# Design review: a minibinder for precorrin-2 dehydrogenase

The target was precorrin-2 dehydrogenase.

Target sequence: MYPVMLNLEDKKILIVGGGRIAKRKVNGLQDEGAFITVMAPEIDAEIKAKDVECIQHPFTKQDISHYDIVFIATNDEGVNKQVMECVHDNQLVNDCSNKRNSNFFNVASFKYDDMRIMISSDGASPEKSKALKHKIKALLK

Starting binder sequence: GIKPKKRFVTLPPHPSGEERIPPSWARIDKEDNLHLLIDDAENMSDEEFLKLARLRIREAAKEMGLEGYEFEIISTKDSGSYRTAKARPKKR

Co-folded model of the target and the binder:
Amino acid sequence: MYPVMLNLEDKKILIVGGGRIAKRKVNGLQDEGAFITVMAPEIDAEIKAKDVECIQHPFTKQDISHYDIVFIATNDEGVNKQVMECVHDNQLVNDCSNKRNSNFFNVASFKYDDMRIMISSDGASPEKSKALKHKIKALLK
Amino acid sequence: GIKPKKRFVTLPPHPSGEERIPPSWARIDKEDNLHLLIDDAENMSDEEFLKLARLRIREAAKEMGLEGYEFEIISTKDSGSYRTAKARPKKR
């Protein structure tokens, strides 16, 4: 695993899903300057209140090659599989329910003054990464 | 600063005579600049893009409640299948 910072300004991002997982992704991505599209048959009202495009329709097989980044943010294995069949090798893909389909991952992070502190166990223990984040935040207070 | 009613809008494809105007998205950043994305721009010349971008910026400004401002394009980017422009507000 190689840690990087992505500049998302003016990138096209697709989020498939409209529930709690998708809301968490939108909240993390807002204010990074991307053009975000959320697609789902039902989309949480908090997502609709954000500066994102909302397509209230089930994901169906289609050309998604113009998105730079695709987040698969549903609990529906059938939908997730359909999305994975449409992605191209040159896209960044994060399947929130199946790490084996993902070629990039979020890490635990927080801001301290003008710095960003990031913590990763390389996926070995998300619980330990979250716990360490809280300990460090408390120590720096 | 500007006071948009919406900070993000989508503009659907626009049929115009024999030519179709591609779909577009627009957003206002924290510095009050408008960012426009025009999709389906693969074979678009710079001149064609700038002409369309000025049109779409005016449409986006109207949808955002910013008709009292003129937006001057200060940079563009060609990303292949889509193109983007960044525009600074000027009071009319």

All structures, and all verdicts on whether a swap helped, hurt or preserved binding, were computed rather than measured.

## R27E, K30R and H35Q

With R27E, K30R and H35Q, the design was less likely to bind, by the model, and could not be placed reliably. The binder's Arg27 and His35 had both engaged target Asp10, while its Lys30 had paired with target Asp31. Glutamate at 27 may have turned attraction into repulsion, though that swap was not tested alone.

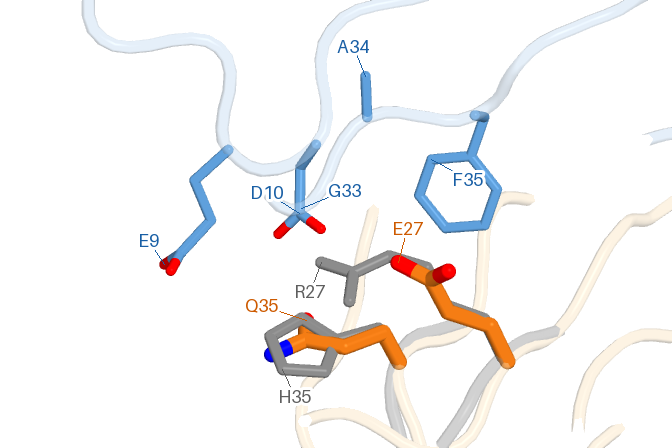
R27E and H35Q laid onto the earlier pose near target Glu9 and Asp10, with old side chains gray, new ones orange and target residues blue. In every panel, a dashed line is a polar contact in that particular model; only those that persist from model to model count as bonds in the text.

## T10Y, E18K and H35R

T10Y, E18K and H35R made a far better predicted binder, which became the parent sequence. Where His35 had hydrogen-bonded to target Asp10, Arg35 formed salt bridges with both Asp10 and Glu9. Matching this acidic loop was a plausible source of the gain, although the swaps came together. Binder Tyr10 lay against target Glu53 as threonine had, and binder Lys18 made no lasting contact.

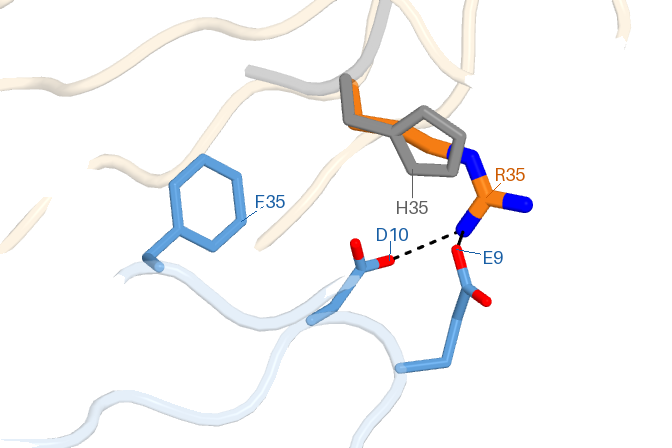
H35R beside target Glu9, Asp10 and Phe35.

## F8Y, L37F and T84S

Together, F8Y, L37F and T84S were predicted to impair binding severely, leaving no dependable bound structure. Binder Phe8 had covered target Asp51, Val52 and Glu53, and binder Leu37 had rested on target Lys12 and Phe35. Both strand positions may have had little room for extra bulk. Binder Thr84 had only grazed the target.

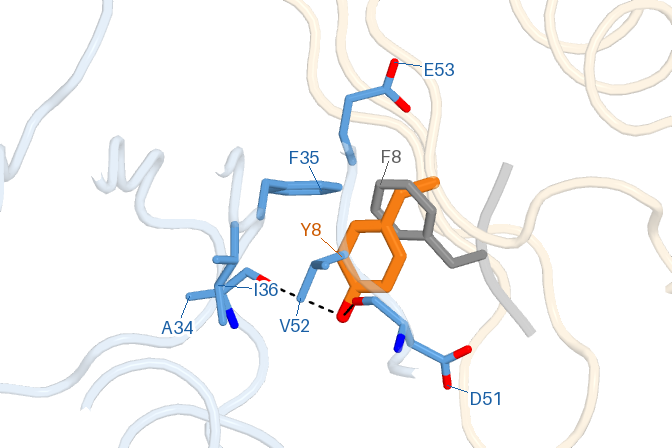
F8Y with target Phe35, Asp51, Val52 and Glu53.

## D40Q and Y82T

The variant carrying D40Q and Y82T was a much poorer predicted binder, with an uncertain placement. In the parent sequence, loop residue Tyr82 had lain against target Lys12 and hydrogen-bonded to target Asp68, whereas Asp40 had scarcely reached target His66. Threonine was probably too short to do both of the tyrosine's jobs.

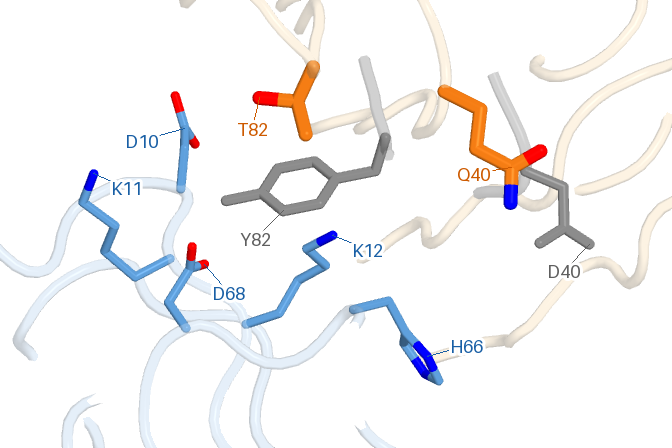
Y82T and D40Q near target Lys12, His66 and Asp68.

## F8Q, A26S and Y82K

F8Q, A26S and Y82K left the design far less likely to bind, by the model. Binder Lys82 paired with target Asp68 but brought positive charge close to target Lys11 and Lys12. The binder's Gln8 lost the phenylalanine's packing, and its Ser26 remained marginal. The whole binder shifted, and its Trp25 parted from target Glu53.

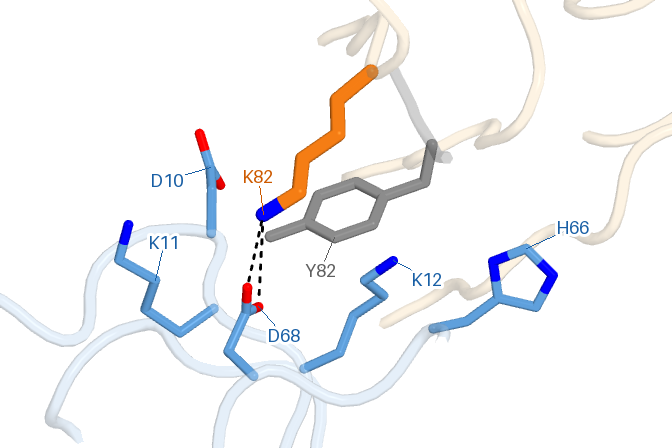
Y82K among target Lys11, Lys12 and Asp68.

## F8K, D40L and Y82N

Predicted binding fell sharply with F8K, D40L and Y82N. No trustworthy complex emerged, so the new contacts were unknown. Removing the binder's aromatic rings at both 8 and 82 seemed a likelier cause than changing its peripheral Asp40.

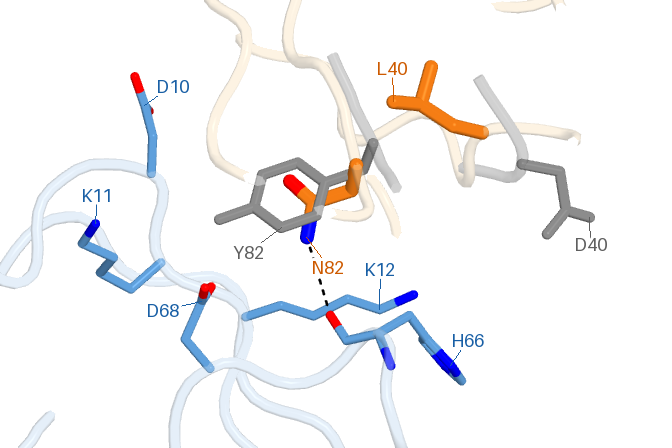
Y82N and D40L beside target Lys12, His66 and Asp68.

## R20N and W25M

R20N and W25M were predicted to improve binding, and both were carried forward. Binder Trp25 had touched target Lys12, Phe35 and Glu53, with a hydrogen bond to the glutamate; Met25 kept only the packing against Phe35. Binder position 20 had no stable contact before or after. A flexible side chain may have fitted more easily, but the contacts did not explain the gain.

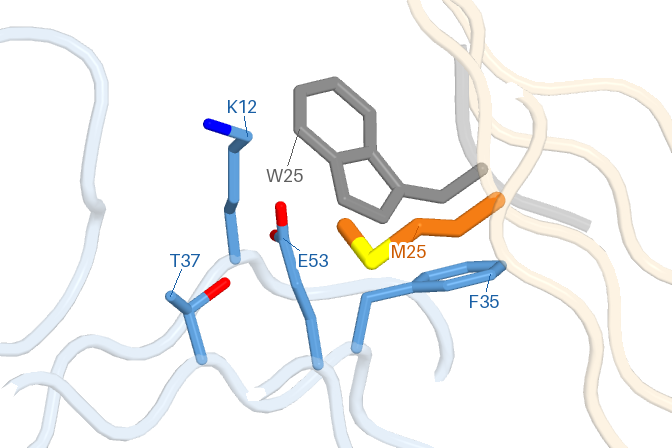
W25M facing target Lys12, Phe35 and Glu53.

## R35M, K77E and Y82W

Combining R35M, K77E and Y82W gave a far poorer predicted binder that the model could not dock convincingly. Methionine could not replace the salt bridges from binder Arg35 to target Glu9 and Asp10, and tryptophan lacked the hydroxyl of binder Tyr82. Any benefit from reversing the charge near target Lys11 was not enough to compensate.

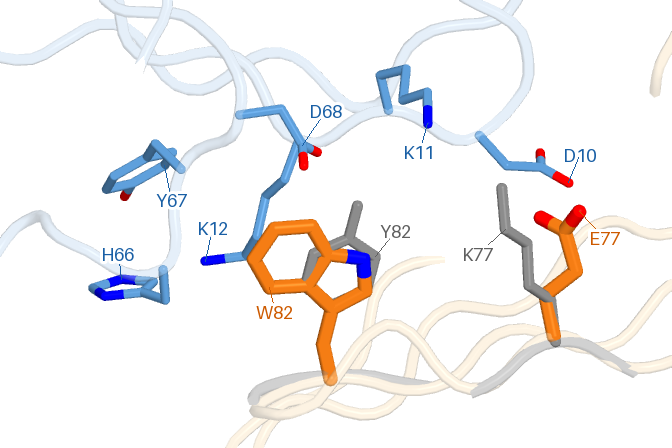
Y82W and K77E laid onto the earlier pose, with target Lys11, Lys12 and Asp68.

## P15E, R27Y and I74L

After P15E, R27Y and I74L, the design was more likely to bind, by the model, and became the parent sequence. Of the three positions, only 27 contacted the target consistently. Its tyrosine gave up arginine's salt bridges to target Glu9 and Asp10, instead hydrogen-bonding to the target's Ala34 backbone and resting against its Phe35 and Asp51.

Binder Arg7 also gained a salt bridge to target Asp51, while binder Arg35 lost its bridge to target Glu9. With Arg35 still paired to target Asp10, a ring may have been more useful at 27 than a second positive charge.

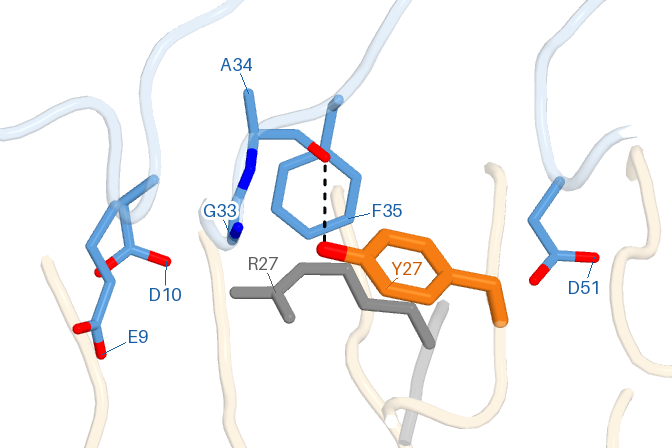
R27Y with target Glu9, Asp10, Ala34, Phe35 and Asp51.

## Y10K and S81H

Y10K and S81H left predicted binding essentially unchanged and were not kept. Binder Lys10 preserved the packing against target Glu53 and added a salt bridge to it, while binder His81 settled against target His66. These extra contacts brought no evident net benefit.

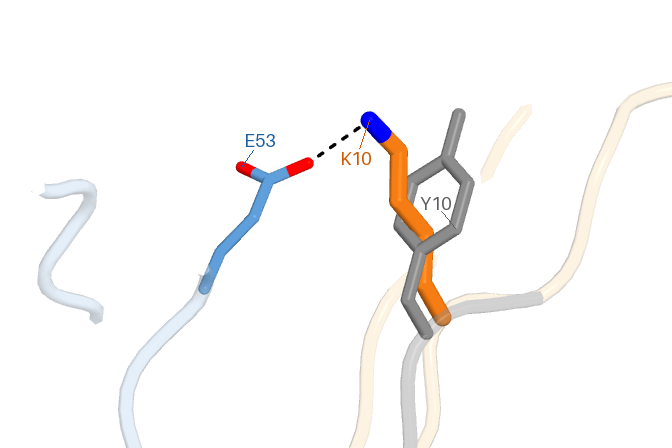
Y10K next to target Glu53.

## Y27R and R35K

The Y27R and R35K pair was predicted to impair binding greatly. Binder Arg27 lost the hydrogen bond to the target's Ala34 backbone. Binder Lys35 bridged target Glu9 and Asp10 but lacked arginine's bond to the target's Gly33 backbone and its packing on target Phe35. Charge pairing apparently could not substitute for those contacts.

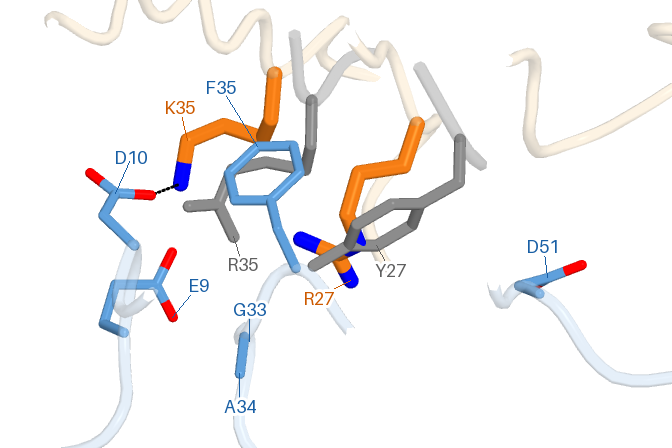
R35K and Y27R near target Glu9, Asp10, Gly33, Ala34 and Phe35.

## F8K, R35Q and D39M

F8K, R35Q and D39M produced a much poorer predicted binder with no credible placement. Besides removing the binder's Phe8 ring, the swaps neutralized its Arg35 and Asp39, the partners of target Asp10 and Lys12 respectively. Any of these losses could have contributed.

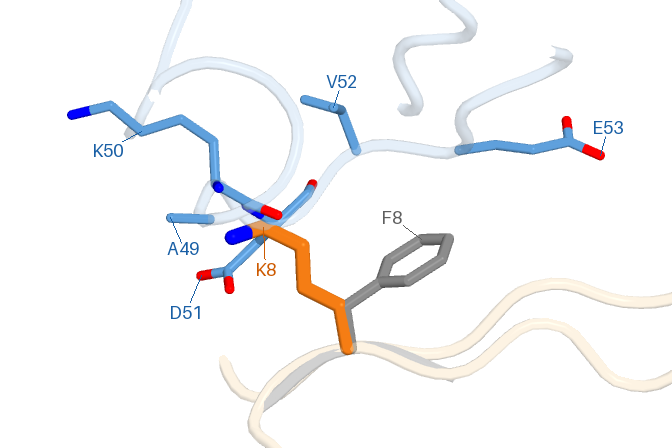
F8K laid onto the earlier pose beside target Asp51, Val52 and Glu53.

## L36S, L37Y and Y82D

With L36S, L37Y and Y82D, binding became far less likely, by the model, and the bound arrangement was unresolved. Aspartate at binder position 82 would have faced the like charge of target Asp68. Tyrosine at binder position 37 may have crowded target Lys12 and Phe35, while the binder's Leu36, hardly in contact, might have mattered for folding.

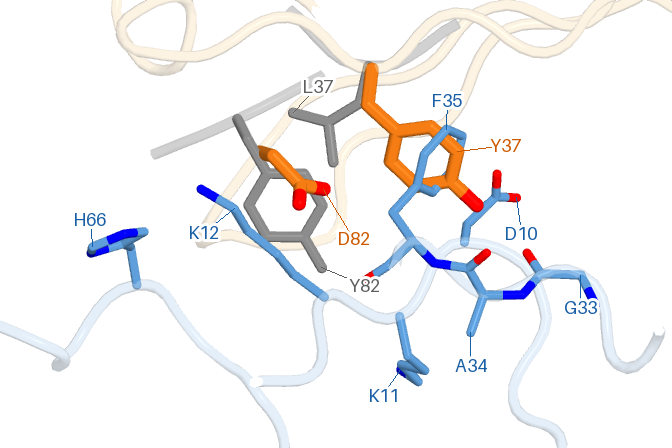
Y82D and L37Y laid onto the earlier pose near target Asp10, Lys12 and Phe35.

## R7K, M25Q and Y27R

The variant with R7K, M25Q and Y27R was a poorer predicted binder. Its Gln25 gained a hydrogen bond to target Glu53 and its Arg27 bridged target Glu9 and Asp10, but its Lys7 only brushed target Asp51. Arg27 also took over the contacts binder Arg35 had made with target Gly33 and Phe35, suggesting that the two arginines competed for one site.

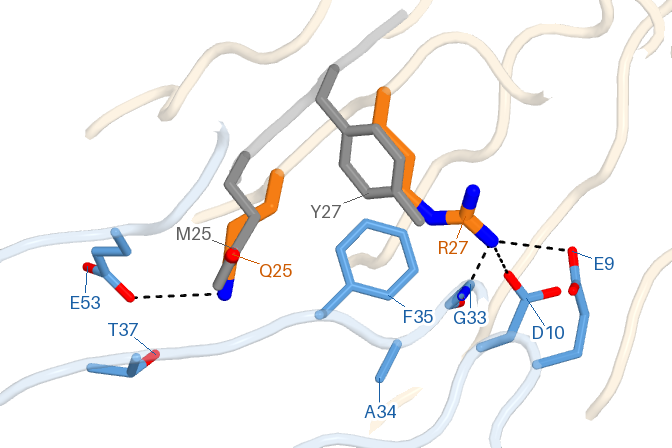
Y27R and M25Q with target Glu9, Asp10, Gly33, Phe35 and Glu53.

## I21V, Y27R and K86V

I21V, Y27R and K86V were predicted to impair binding. Binder Arg27 again reached target Glu9 and Asp10, but the tyrosine's bond to target Ala34 disappeared, as did the bridge from binder Arg7 to target Asp51. Binder Val86 could not keep lysine's salt bridge to target Glu9, and binder position 21 made no persistent contact.

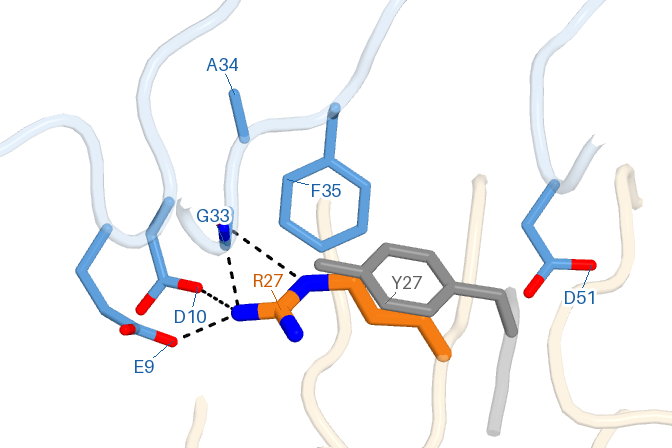
Y27R among target Glu9, Asp10, Ala34 and Asp51.

## R7Q, F8M and K77E

R7Q, F8M and K77E made the design much less likely to bind, by the model, which found no reliable pose. The first two swaps removed a charge and a ring from the binder's contact around target Asp51. Glutamate at binder position 77 might have suited target Lys11, but that position also adjoined the acidic target Asp10.

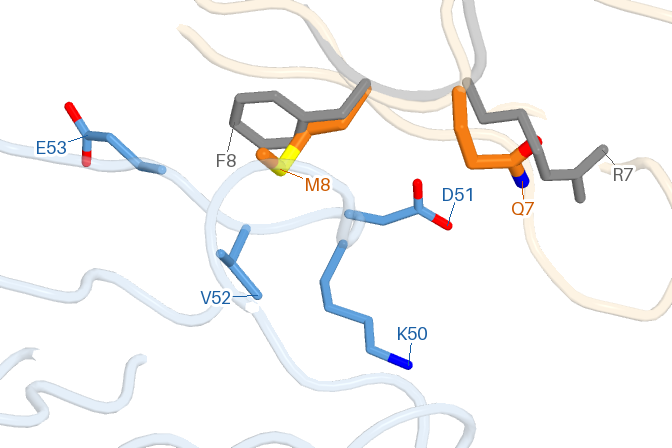
F8M and R7Q laid onto the earlier pose by target Asp51, Val52 and Glu53.

## M25Q and Y27R

On their own, M25Q and Y27R yielded a far poorer predicted binder. Binder Gln25 hydrogen-bonded to target Glu53, but binder Arg27 formed no salt bridges and again replaced binder Arg35 at target Gly33. The bridge from binder Arg7 to target Asp51 was lost too. Why the pair fared worse without R7K was unclear.

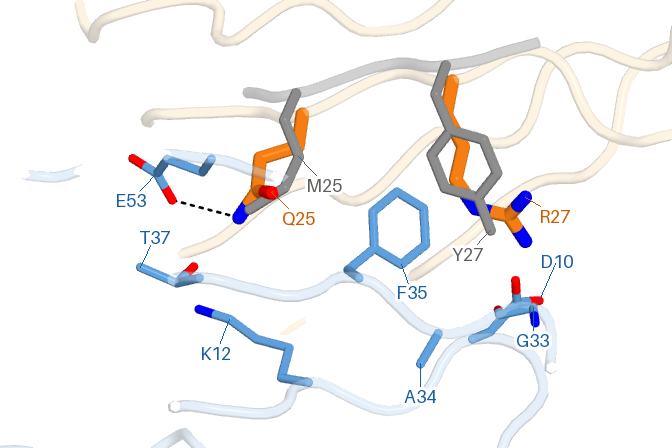
Y27R and M25Q beside target Gly33, Ala34, Phe35 and Glu53.

## R7Y, F8Y and K86F

The aromatic swaps R7Y, F8Y and K86F were predicted to impair binding heavily. Binder Tyr8 retained the phenylalanine's packing partners, but binder positions 7 and 86 lost their salt bridges to target Asp51 and Glu9. Binder Arg35 also lost its bonds to target Asp10 and Gly33, so weakened polar contacts were a plausible cause.

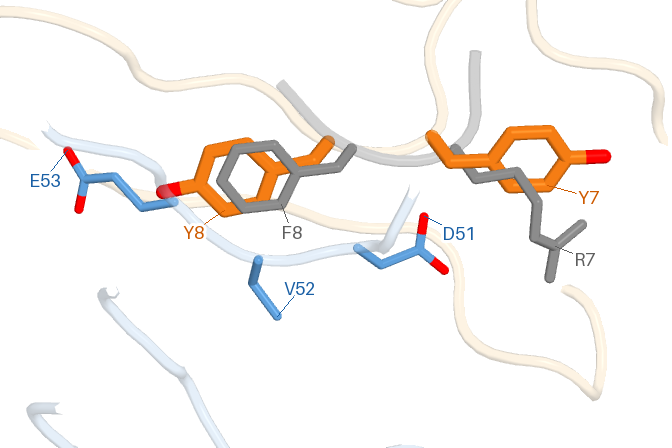
F8Y and R7Y facing target Asp51, Val52 and Glu53.

## Y10T and Y82K

Y10T with Y82K was far less likely to bind, by the model, than the parent sequence. Binder Thr10 still lay against target Glu53. Binder Lys82 formed a salt bridge with target Asp68 but lost tyrosine's packing and its hydrogen bonds to the backbone of target Asp10 and Lys12. That pointed to position 82, without excluding a cost from Y10T.

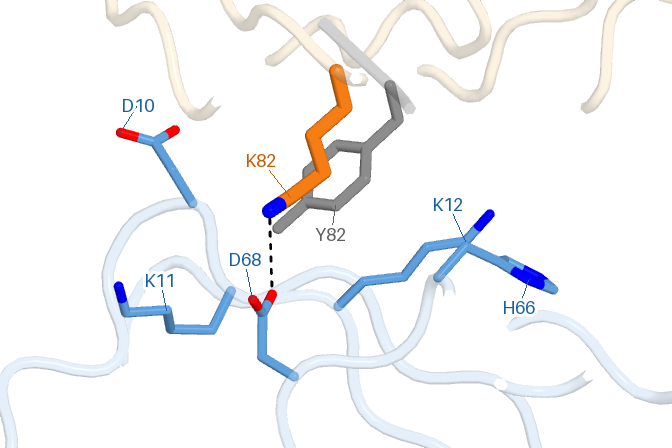
Y82K with target Asp10, Lys12 and Asp68.

## The final design

The best design carried T10Y, P15E, E18K, R20N, W25M, R27Y, H35R and I74L. It was a far better predicted binder than the start, with a confidently modelled interface.

Final sequence: GIKPKKRFVYLPPHESGKENIPPSMAYIDKEDNLRLLIDDAENMSDEEFLKLARLRIREAAKEMGLEGYEFEILSTKDSGSYRTAKARPKKR

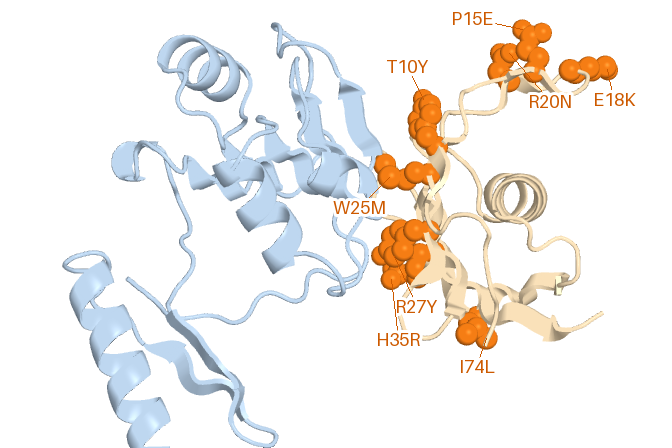
The final complex, with the target pale blue, the binder pale orange and side chains that differ from the start as orange spheres.

## What the predictions favored

The predictions favored a binder sheet covering target Phe35 with Met25, Tyr27, Arg35, Leu37 and Thr84. Tyr27 and Arg35 combined that packing with hydrogen bonds to the target backbone. Two further binder rings appeared important: Phe8 against target Asp51 to Glu53, and Tyr82 against target Lys12, hydrogen-bonded to Asp68 and the nearby backbone. Every variant that replaced either ring was a far poorer predicted binder, though each carried other swaps too.

Around this packing, the favored design matched charges: binder Arg7 with target Asp51, binder Arg35 with target Asp10, binder Lys86 with target Glu9, and binder Asp39 with target Lys12. Binder position 10 accepted tyrosine or, alongside S81H, lysine.

The predictions disfavored variants that returned binder position 27 to arginine, replaced its Arg35 even with lysine, enlarged its Leu37 to an aromatic residue, or put glutamine at 25 or glutamate at 77, all judged in combination with other swaps. Overall, they favored side chains that both packed and hydrogen-bonded at 27, 35 and 82, and a new salt bridge did not make up for losing the tyrosines or the arginine there.